Ranking variants of a nanobody against a Streptomyces protein

The target is an integration host factor-like helix-two turn-helix domain-containing protein from Streptomyces, and the sequence here may cover only one domain of it.

Target sequence: MGPMKKIPGQRSPVECARALDQALEAQRARTALVRAIKNGEVDCVQALERAARDALAGDMLAKDFLLALPGVGPAQTAKLMTKLGLSDTRRLRSLAPVQRELIGAAVRS

Starting nanobody (VHH, 115 residues): QLQLVESGGGLVQAGGSMRLSCAASRNVEFLLMGWHRQAPGKQRELVAKIVLDFTSYADSVKGRFTISRDNTKNTVYLQMNSLKVEDTAVYYCAAFDLSLRADYWGQGTQVTVSS

Modelled complex:
């Protein structure tokens, strides 16, 4: 049985399986980061510093990270994004060190 | 280098109101700004803080004091309402630069609340 013919612009079955595996790995990295905050392993600044060094966690949107923090809801997330000039497409790896410190100081009550 | 100058203190009757001002020598928008106070014979305590317009207060002043900031004037305010004799203290403005890990303090302003 020969290999399946490729249709132009369409992913092969192997390419689709690889893309799914990468998406699942990225989701697990996001979940692990959020869990580490919730179980007290790291504080918010430490989590952001970890994400800056991890390619998968660093791809997480800043908006999604803030929404996942304990005690941080949509209104507080929007306020932080506006004050720091962060677009909805900003990834954790592209936050400046001072932005990470400001987020940490602001969400700590 | 950051200089902080407090003003607005003085004598006020219990139940009264007073607003303290802290003029900064440069923009304070991205600093952690706060008010501390020290009563006679007591340790200095944090009263209120503000960063990116997120505020927090000591339990003893919640609902009575409000911290705010005017970035166009490089000034932080502490509005103090329903003042009590136990609010009598020297009030200090403080700033913390999170990038430099440096704190700056004003010289303080006396607030005296008489019964």
């Amino acid at each position: 049985m020969g290999p399946m013919k490729k249709i132009p612009g369409q992913r092969s079955p192997v390419e689709c399986a690889r893309a799914l595996d990468q998406a699942l790995e990225a989701q697990r990295a996001r979940t692990a980061l959020v869990r580490a905050i919730k179980n007290g392993e790291v504080d918010c600044v430490q989590a952001l510093e970890r994400a800056a060094r991890d390619a998968l966690a660093g791809d997480m949107l800043a908006k999604d990270f803030l929404l996942a923090l304990p005690g941080v809801g949509p209104a507080q997330t929007a306020k932080l994004m506006t004050k720091l000039g962060l677009s909805d497409t900003r990834r954790l790896r592209s936050l400046a060190p001072v932005q990470r410190e400001l987020i940490g100081a602001a969400v700590r009550s | 280098q950051l200089q902080l100058v407090e003003s607005g203190g003085g004598l006020v009757q219990a139940g009264g109101s007073m607003r303290l001002s802290c003029a900064a020598s440069r923009n304070v928008e991205f600093l952690l700004m706060g008010w501390h106070r020290q009563a006679p014979g007591k340790q200095r305590e944090l009263v209120a803080k503000i960063v990116l317009d997120f505020t927090s207060y000591a339990d003893s002043v919640k609902g009575r004091f409000t911290i705010s900031r005017d970035n166009t004037k490089n000034t932080v305010y502490l509005q103090m309402n329903s003042l009590k004799v136990e609010d009598t203290a020297v009030y200090y403005c403080a700033a913390f630069d999170l990038s430099l890990r440096a704190d700056y303090w004003g010289q303080g302003t006396q607030v005296t609340v008489s019964s």

Residues are numbered sequentially along each chain, without an antibody numbering scheme. None of these binders has been made or tested, so all structures and binding effects are predictions.

The starting design rests on a helical face of the target, mostly through its CDR2 loop. There, Val51, Leu52 and Phe54 cover a largely nonpolar patch that includes target Leu80, Leu84, Leu102, Ala105 and Ala106, while binder Asp53 engages target Lys79 and Lys83. Phe30 of CDR1 and Leu98 of CDR3 also reach target Leu102, and Arg101 of CDR3 pairs with target Glu101. Framework Arg69 sits near the similarly charged target Lys83. Each mutant is built on and compared with the parent sequence, meaning the best design so far.

Mutant 1 is p.Val51Thr + p.Leu52Val + p.Ser99Thr. Binder Val51 rests on target Ala105 and Ala106, Leu52 on target Lys83, Leu84 and Leu102, and Ser99 grazes target Val98. The binder with these replacements is predicted to be a far weaker hit than the parent sequence. No reliable pose emerges. Added polarity at 51 and shorter reach at 52 may spoil the nonpolar fit, though their effects cannot be separated.

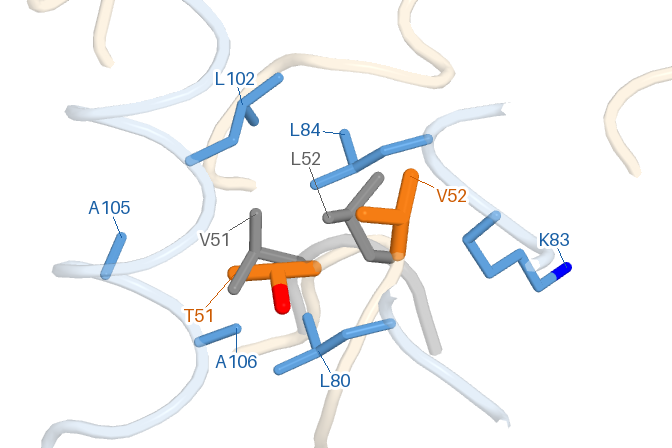
Replacements p.Leu52Val + p.Val51Thr on the parent's pose near target Leu84, Leu102 and Ala106, with old side chains gray, new ones orange and target residues blue. Here and below, any dashes link polar atoms that lie close in one sampled model; some don't hold up in repeat predictions, and the text doesn't count them.

Mutant 2 is p.Phe30Tyr + p.Phe54Lys + p.Ser99Lys. Binder Phe30 contacts target Leu102, Phe54 lies among target Gln76, Lys79, Leu80 and Ala106, and Ser99 brushes target Val98. Predicted affinity is severely compromised. The binder cannot be placed with confidence. Trading a ring for a positive charge beside target Lys79 is one plausible cause.

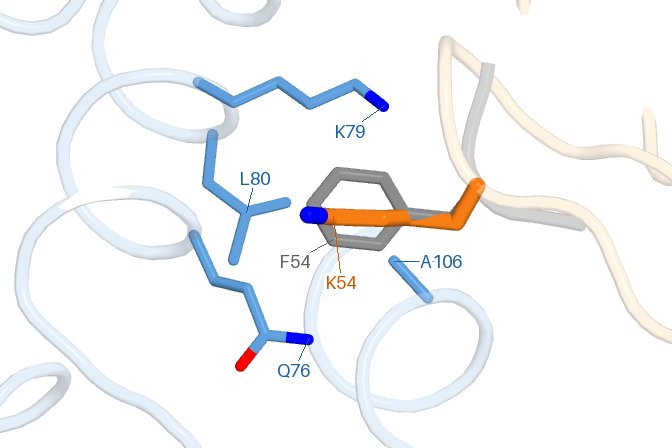
Replacement p.Phe54Lys on the parent's pose, with target Gln76, Lys79, Leu80 and Ala106.

Mutant 3 is p.Val51Ile + p.Asp53Tyr + p.Arg101His. Binder Val51 covers target Ala105 and Ala106, while Asp53 and Arg101 form salt bridges to target Lys83 and Glu101, respectively. Adding these replacements should make modelled binding much weaker. The pose is uncertain. Neither tyrosine nor a mostly neutral histidine is likely to sustain a salt bridge, and isoleucine may crowd the alanines.

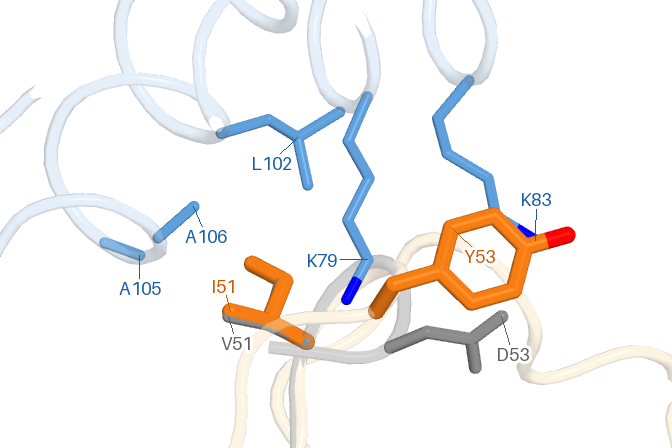
Replacements p.Val51Ile + p.Asp53Tyr on the parent's pose, with target Lys79, Lys83, Ala105 and Ala106.

Mutant 4 is p.Lys49Asn + p.Leu98Ile + p.Arg101Asn. Binder Lys49 just reaches target Arg108, Leu98 lies against target Glu101 and Leu102, and Arg101 pairs with that glutamate. The computed change in binding is a decrease. No dependable arrangement appears. Removing positive charges or moving the side-chain branch at 98 could each contribute.

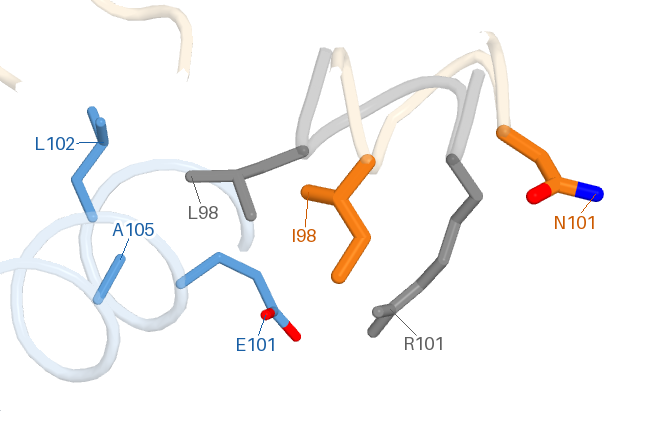
Replacements p.Leu98Ile + p.Arg101Asn on the parent's pose, with target Glu101, Leu102 and Ala105.

Mutant 5 concerns the salt bridge from binder Arg101 to target Glu101. Consider p.Arg101Lys. Relative to the parent sequence, predicted affinity is raised, and this mutant becomes the parent. Lysine keeps both the charge and the bridge, so the contacts do not explain the gain.

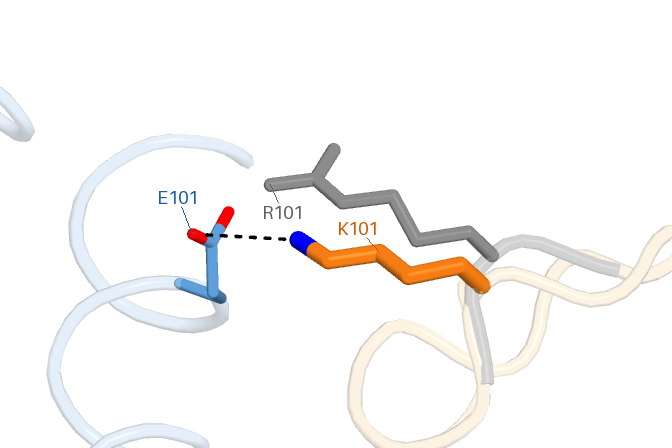
Replacement p.Arg101Lys beside target Glu101.

Mutant 6 is p.Lys49Gln. In the current parent, this CDR2 lysine leans on Ser109, the target's last residue. The glutamine version is predicted to be a much weaker hit. It has no well-defined pose, suggesting that lysine's length or charge helps hold the end of the target chain.

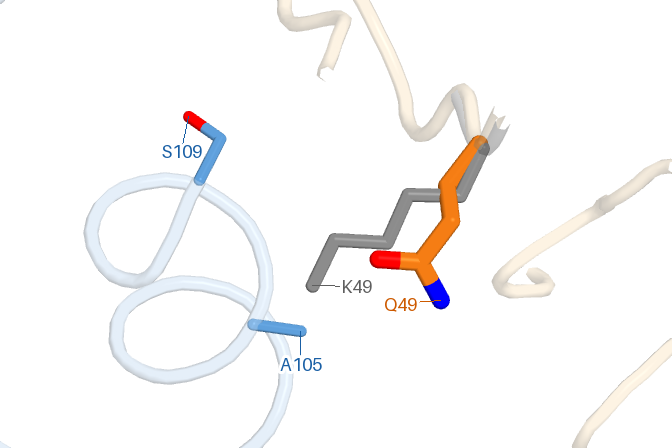
Replacement p.Lys49Gln on the parent's pose, with target Ala105 and Ser109.

Mutant 7 is p.Asp53Tyr alone. Binder Asp53 makes a backbone hydrogen bond with target Lys79 and a salt bridge with target Lys83. Expected affinity is heavily compromised. No convincing complex forms, probably because a bulky neutral ring cannot stand in for a compact carboxylate beside these lysines.

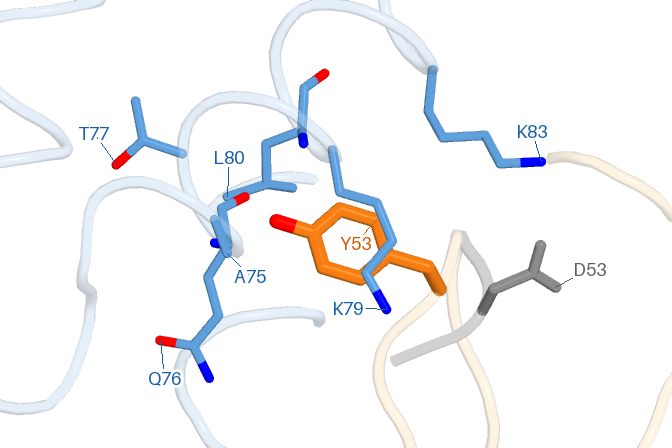
Replacement p.Asp53Tyr on the parent's pose, with target Gln76, Lys79, Leu80 and Lys83.

Mutant 8 is p.Phe54Ile. The binder's ring nestles against target Gln76, Lys79, Leu80 and Ala106. Introducing isoleucine is expected to make binding far weaker. Placement becomes unreliable. Hydrophobicity alone seems insufficient, as a short branched chain cannot cover the same surface as a flat ring.

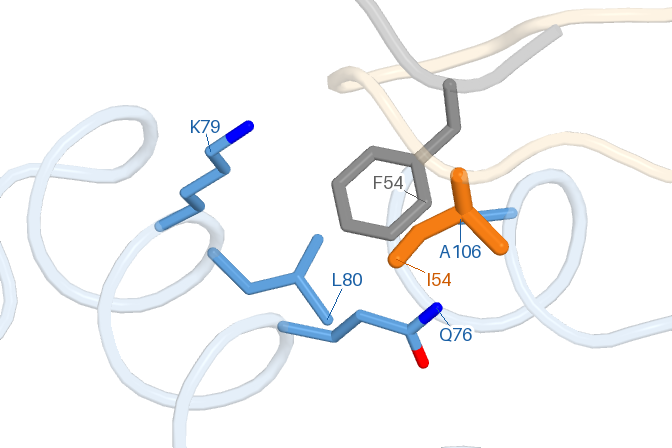
Replacement p.Phe54Ile among target Gln76, Lys79, Leu80 and Ala106.

Mutant 9 is p.Ser56Thr, at a CDR2 position touching target Ser109. There is essentially no computed change in binding, and the parent keeps its serine. Threonine makes the same contact, while binder Arg69 again comes near target Lys83. This edge of the site appears to have room for a methyl group without rewarding it.

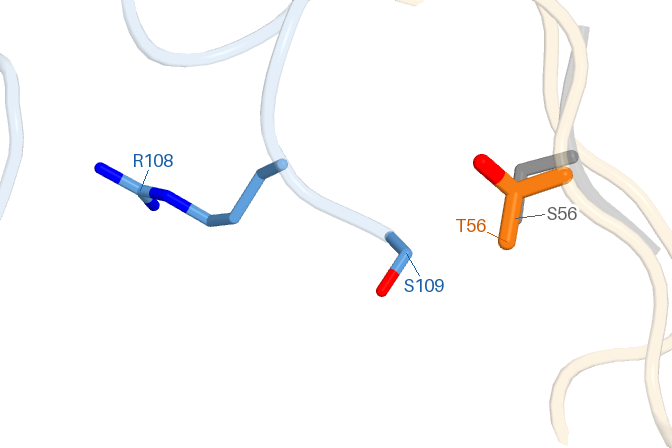
Replacement p.Ser56Thr beside target Arg108 and Ser109.

Mutant 10 returns to the binder ring that meets target Gln76, Lys79, Leu80 and Ala106. Consider p.Phe54Met. Against the parent sequence, predicted affinity is lowered. Methionine keeps these partners except Lys79, and binder Ser99 slips off target Val98. Binder Glu29 gains a salt bridge to target Lys83, and binder Lys49 gains hydrogen bonds to the target backbone at Ala105 and Arg108. The flexible chain seems to mimic the ring only partly, and the new polar contacts apparently fail to compensate.

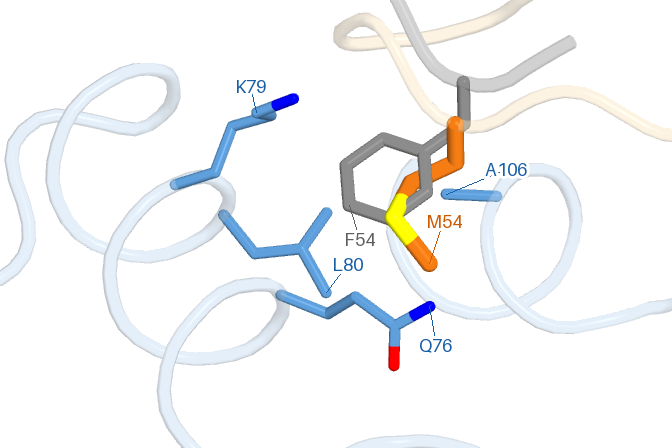
Replacement p.Phe54Met among target Gln76, Lys79, Leu80 and Ala106.

Mutant 11 is p.Leu98Phe. This CDR3 leucine sits on target Glu101 and Leu102. The binder with phenylalanine is a stronger predicted hit and becomes the parent sequence, retaining Lys101. The ring keeps those contacts and extends to target Ala105. Binder Lys101 loses its salt bridge and Ser99 loosens from target Val98, so broader coverage of the helix probably outweighs both losses.

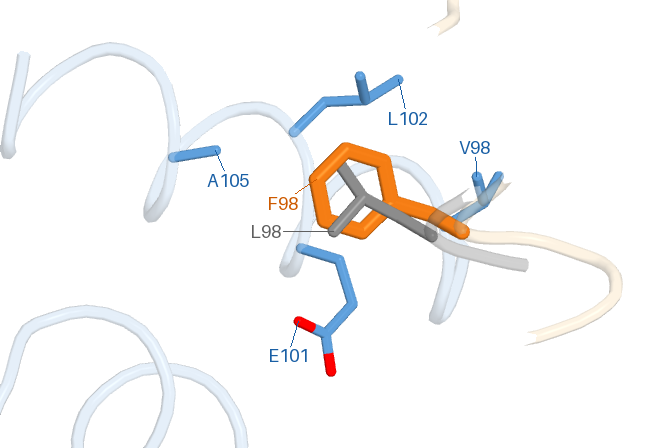
Replacement p.Leu98Phe with target Val98, Glu101, Leu102 and Ala105.

Mutant 12 is p.Phe30Tyr + p.Leu52Tyr + p.Ser99Arg. Binder Phe30 now only skims target Lys83 and Leu102, Leu52 presses on both and on target Leu84, and Ser99 grazes target Val98. Modelled affinity is badly compromised. No trustworthy pose results. Tyrosine may be too large at 52, but its companions could share the blame.

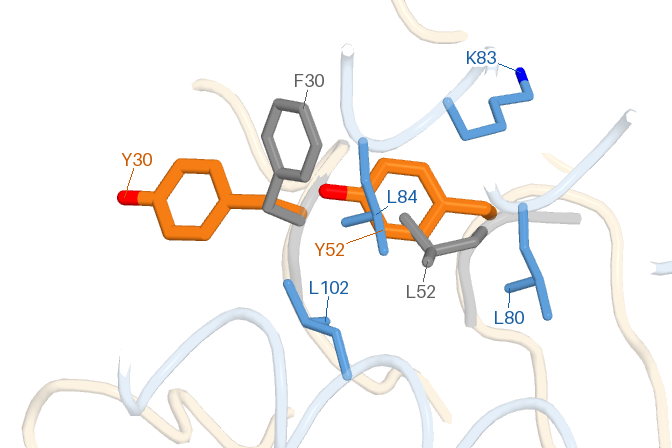
Replacements p.Leu52Tyr + p.Phe30Tyr on the parent's pose, with target Leu80, Lys83, Leu84 and Leu102.

Mutant 13 is p.Leu52Glu, changing only the binder leucine that meets target Lys83, Leu84 and Leu102. Adding it should make computed binding much weaker. The pose is unresolved. Burying a carboxylate against leucines likely costs more than pairing with the lysine could repay.

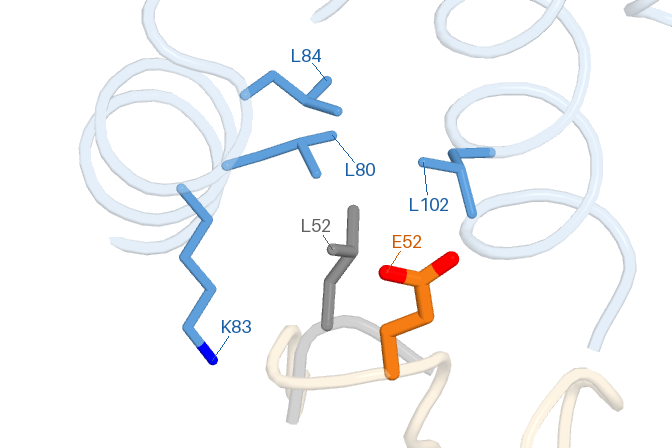
Replacement p.Leu52Glu with target Leu80, Lys83, Leu84 and Leu102.

Mutant 14 is p.Phe54Glu + p.Thr55Ile + p.Phe98Met. Binder Phe54 occupies the patch around target Leu80, Thr55 lightly contacts target Ser109, and Phe98 spans target Glu101, Leu102 and Ala105. The predicted change in binding is a large decrease. The binder finds no clear position. Losing both rings is a likely reason, although no replacement is isolated here.

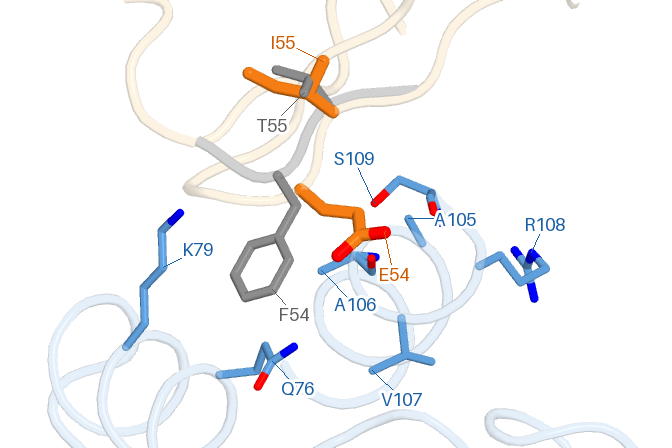
Replacements p.Phe54Glu + p.Thr55Ile on the parent's pose, with target Gln76, Lys79, Ala106 and Ser109.

Mutant 15 alters the binder valine lying over target Ala105 and Ala106. Consider p.Val51Asp. Relative to the parent sequence, expected affinity is sharply lowered. No credible pose remains, presumably because alanine methyl groups offer a charged side chain nothing in return for shedding water.

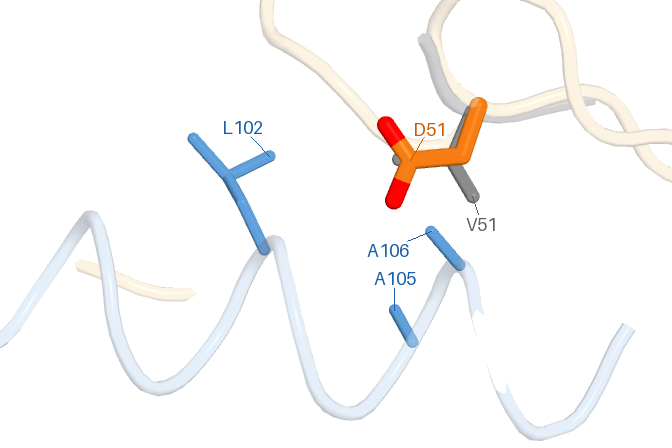
Replacement p.Val51Asp on the parent's pose, with target Leu102, Ala105 and Ala106.

Mutant 16 is p.Phe54Trp, enlarging the binder ring between target Gln76, Lys79, Leu80 and Ala106. This binder is modelled as a far weaker hit. Its placement is doubtful. Together with isoleucine and methionine, tryptophan suggests that the site selects for phenylalanine's particular size and shape.

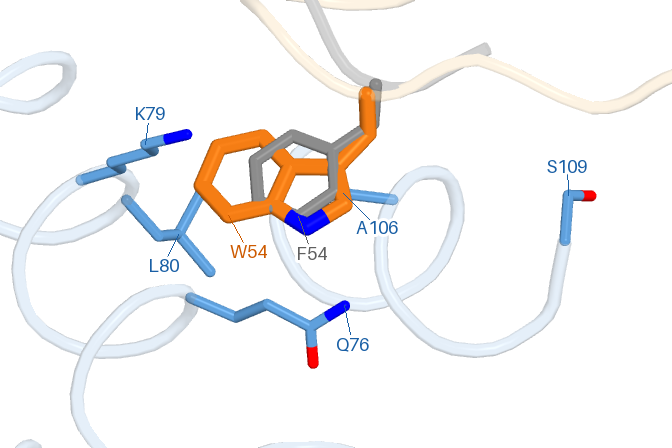
Replacement p.Phe54Trp among target Gln76, Lys79, Leu80 and Ala106.

Mutant 17 is p.Val51Tyr, again at the binder position facing target Ala105 and Ala106. Predicted affinity is greatly compromised. The nanobody adopts a different pose, with Tyr51 against target Glu25, Ala29 and Leu56 and hydrogen-bonded to target Asp54. The original site probably lacks room for the ring.

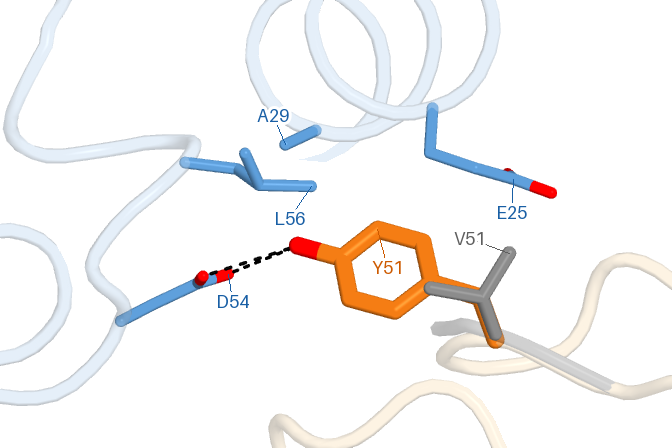
Replacement p.Val51Tyr, with the parent laid onto the mutant's pose beside target Glu25, Ala29, Asp54 and Leu56.

Mutant 18 is p.Asp53Glu, lengthening the binder acid that engages target Lys79 and Lys83. This replacement is expected to make binding much weaker. Glu53 keeps the salt bridge and lies against target Lys83, but the backbone hydrogen bond to target Lys79 disappears, as does binder Phe54's contact with that lysine. The extra methylene may push the loop out of register.

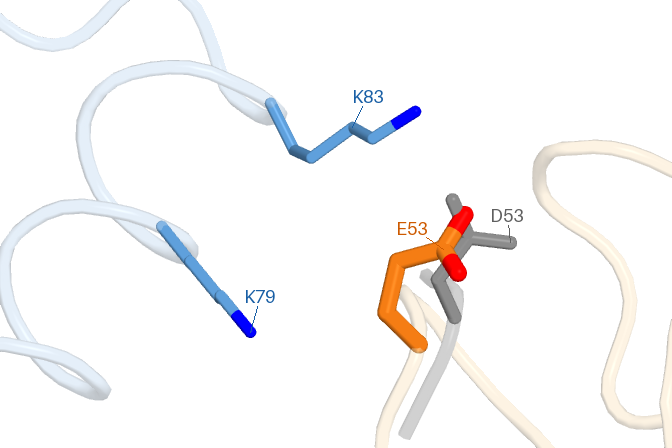
Replacement p.Asp53Glu beside target Lys79 and Lys83.

Mutant 19 is p.Phe96Arg + p.Ser99Glu + p.Lys101Arg, all in CDR3. Binder Ser99 brushes target Val98, while Phe96 and Lys101 have no lasting target contact. The computed change in binding is an increase, and all three replacements are kept. Glu99 still only brushes target Val98, and neither arginine holds the target steadily, so the contacts leave this gain unexplained.

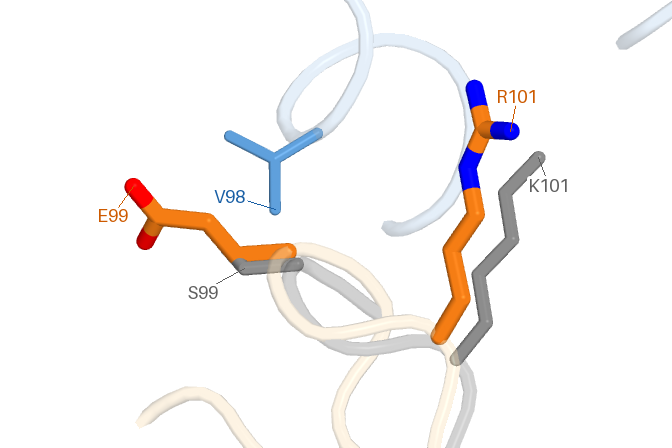
Replacements p.Ser99Glu + p.Lys101Arg, with target Val98.

Mutant 19 is the best design overall, with far better predicted binding than the start and a moderately confident modelled interface. It differs from the start by p.Phe96Arg + p.Leu98Phe + p.Ser99Glu, since position 101 has returned to arginine.

Final sequence: QLQLVESGGGLVQAGGSMRLSCAASRNVEFLLMGWHRQAPGKQRELVAKIVLDFTSYADSVKGRFTISRDNTKNTVYLQMNSLKVEDTAVYYCAARDFELRADYWGQGTQVTVSS

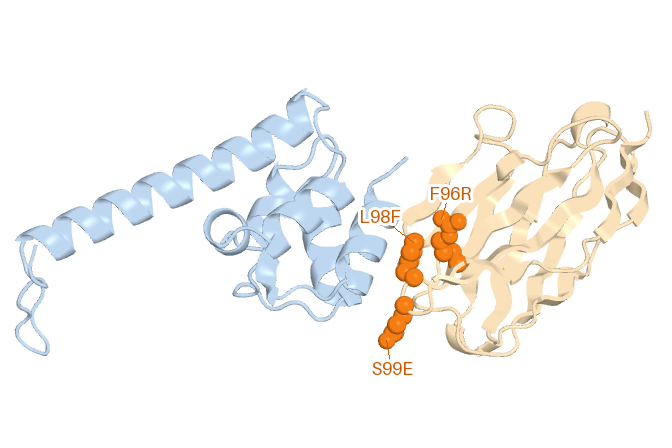
The whole final complex, with the target pale blue, the binder pale orange and side chains that differ from the start as orange spheres.

Against this target, the predictions favor a closely fitted CDR2. Binder position 51 suits a small nonpolar valine over target Ala105 and Ala106, and 52 a leucine against target Lys83 and Leu84. Position 53 suits aspartate, apparently for its length as well as its charge, beside target Lys79 and Lys83, and 54 suits phenylalanine on the patch around target Leu80. Lysine is preferred at 49, while 56 accepts serine or threonine. Binder Phe30 contacts target Leu102, although its own contribution is never isolated.

In CDR3, the predictions favor phenylalanine at 98, spanning target Glu101, Leu102 and Ala105. Binder Arg96, Glu99 and Arg101 are supported only as a set, and a salt bridge to target Glu101 appears dispensable. The changes to avoid, by these predictions, are an acid at binder position 51 or 52, a bulky ring at 51 or 53, a longer acid at 53, and even other hydrophobic side chains in place of Phe54.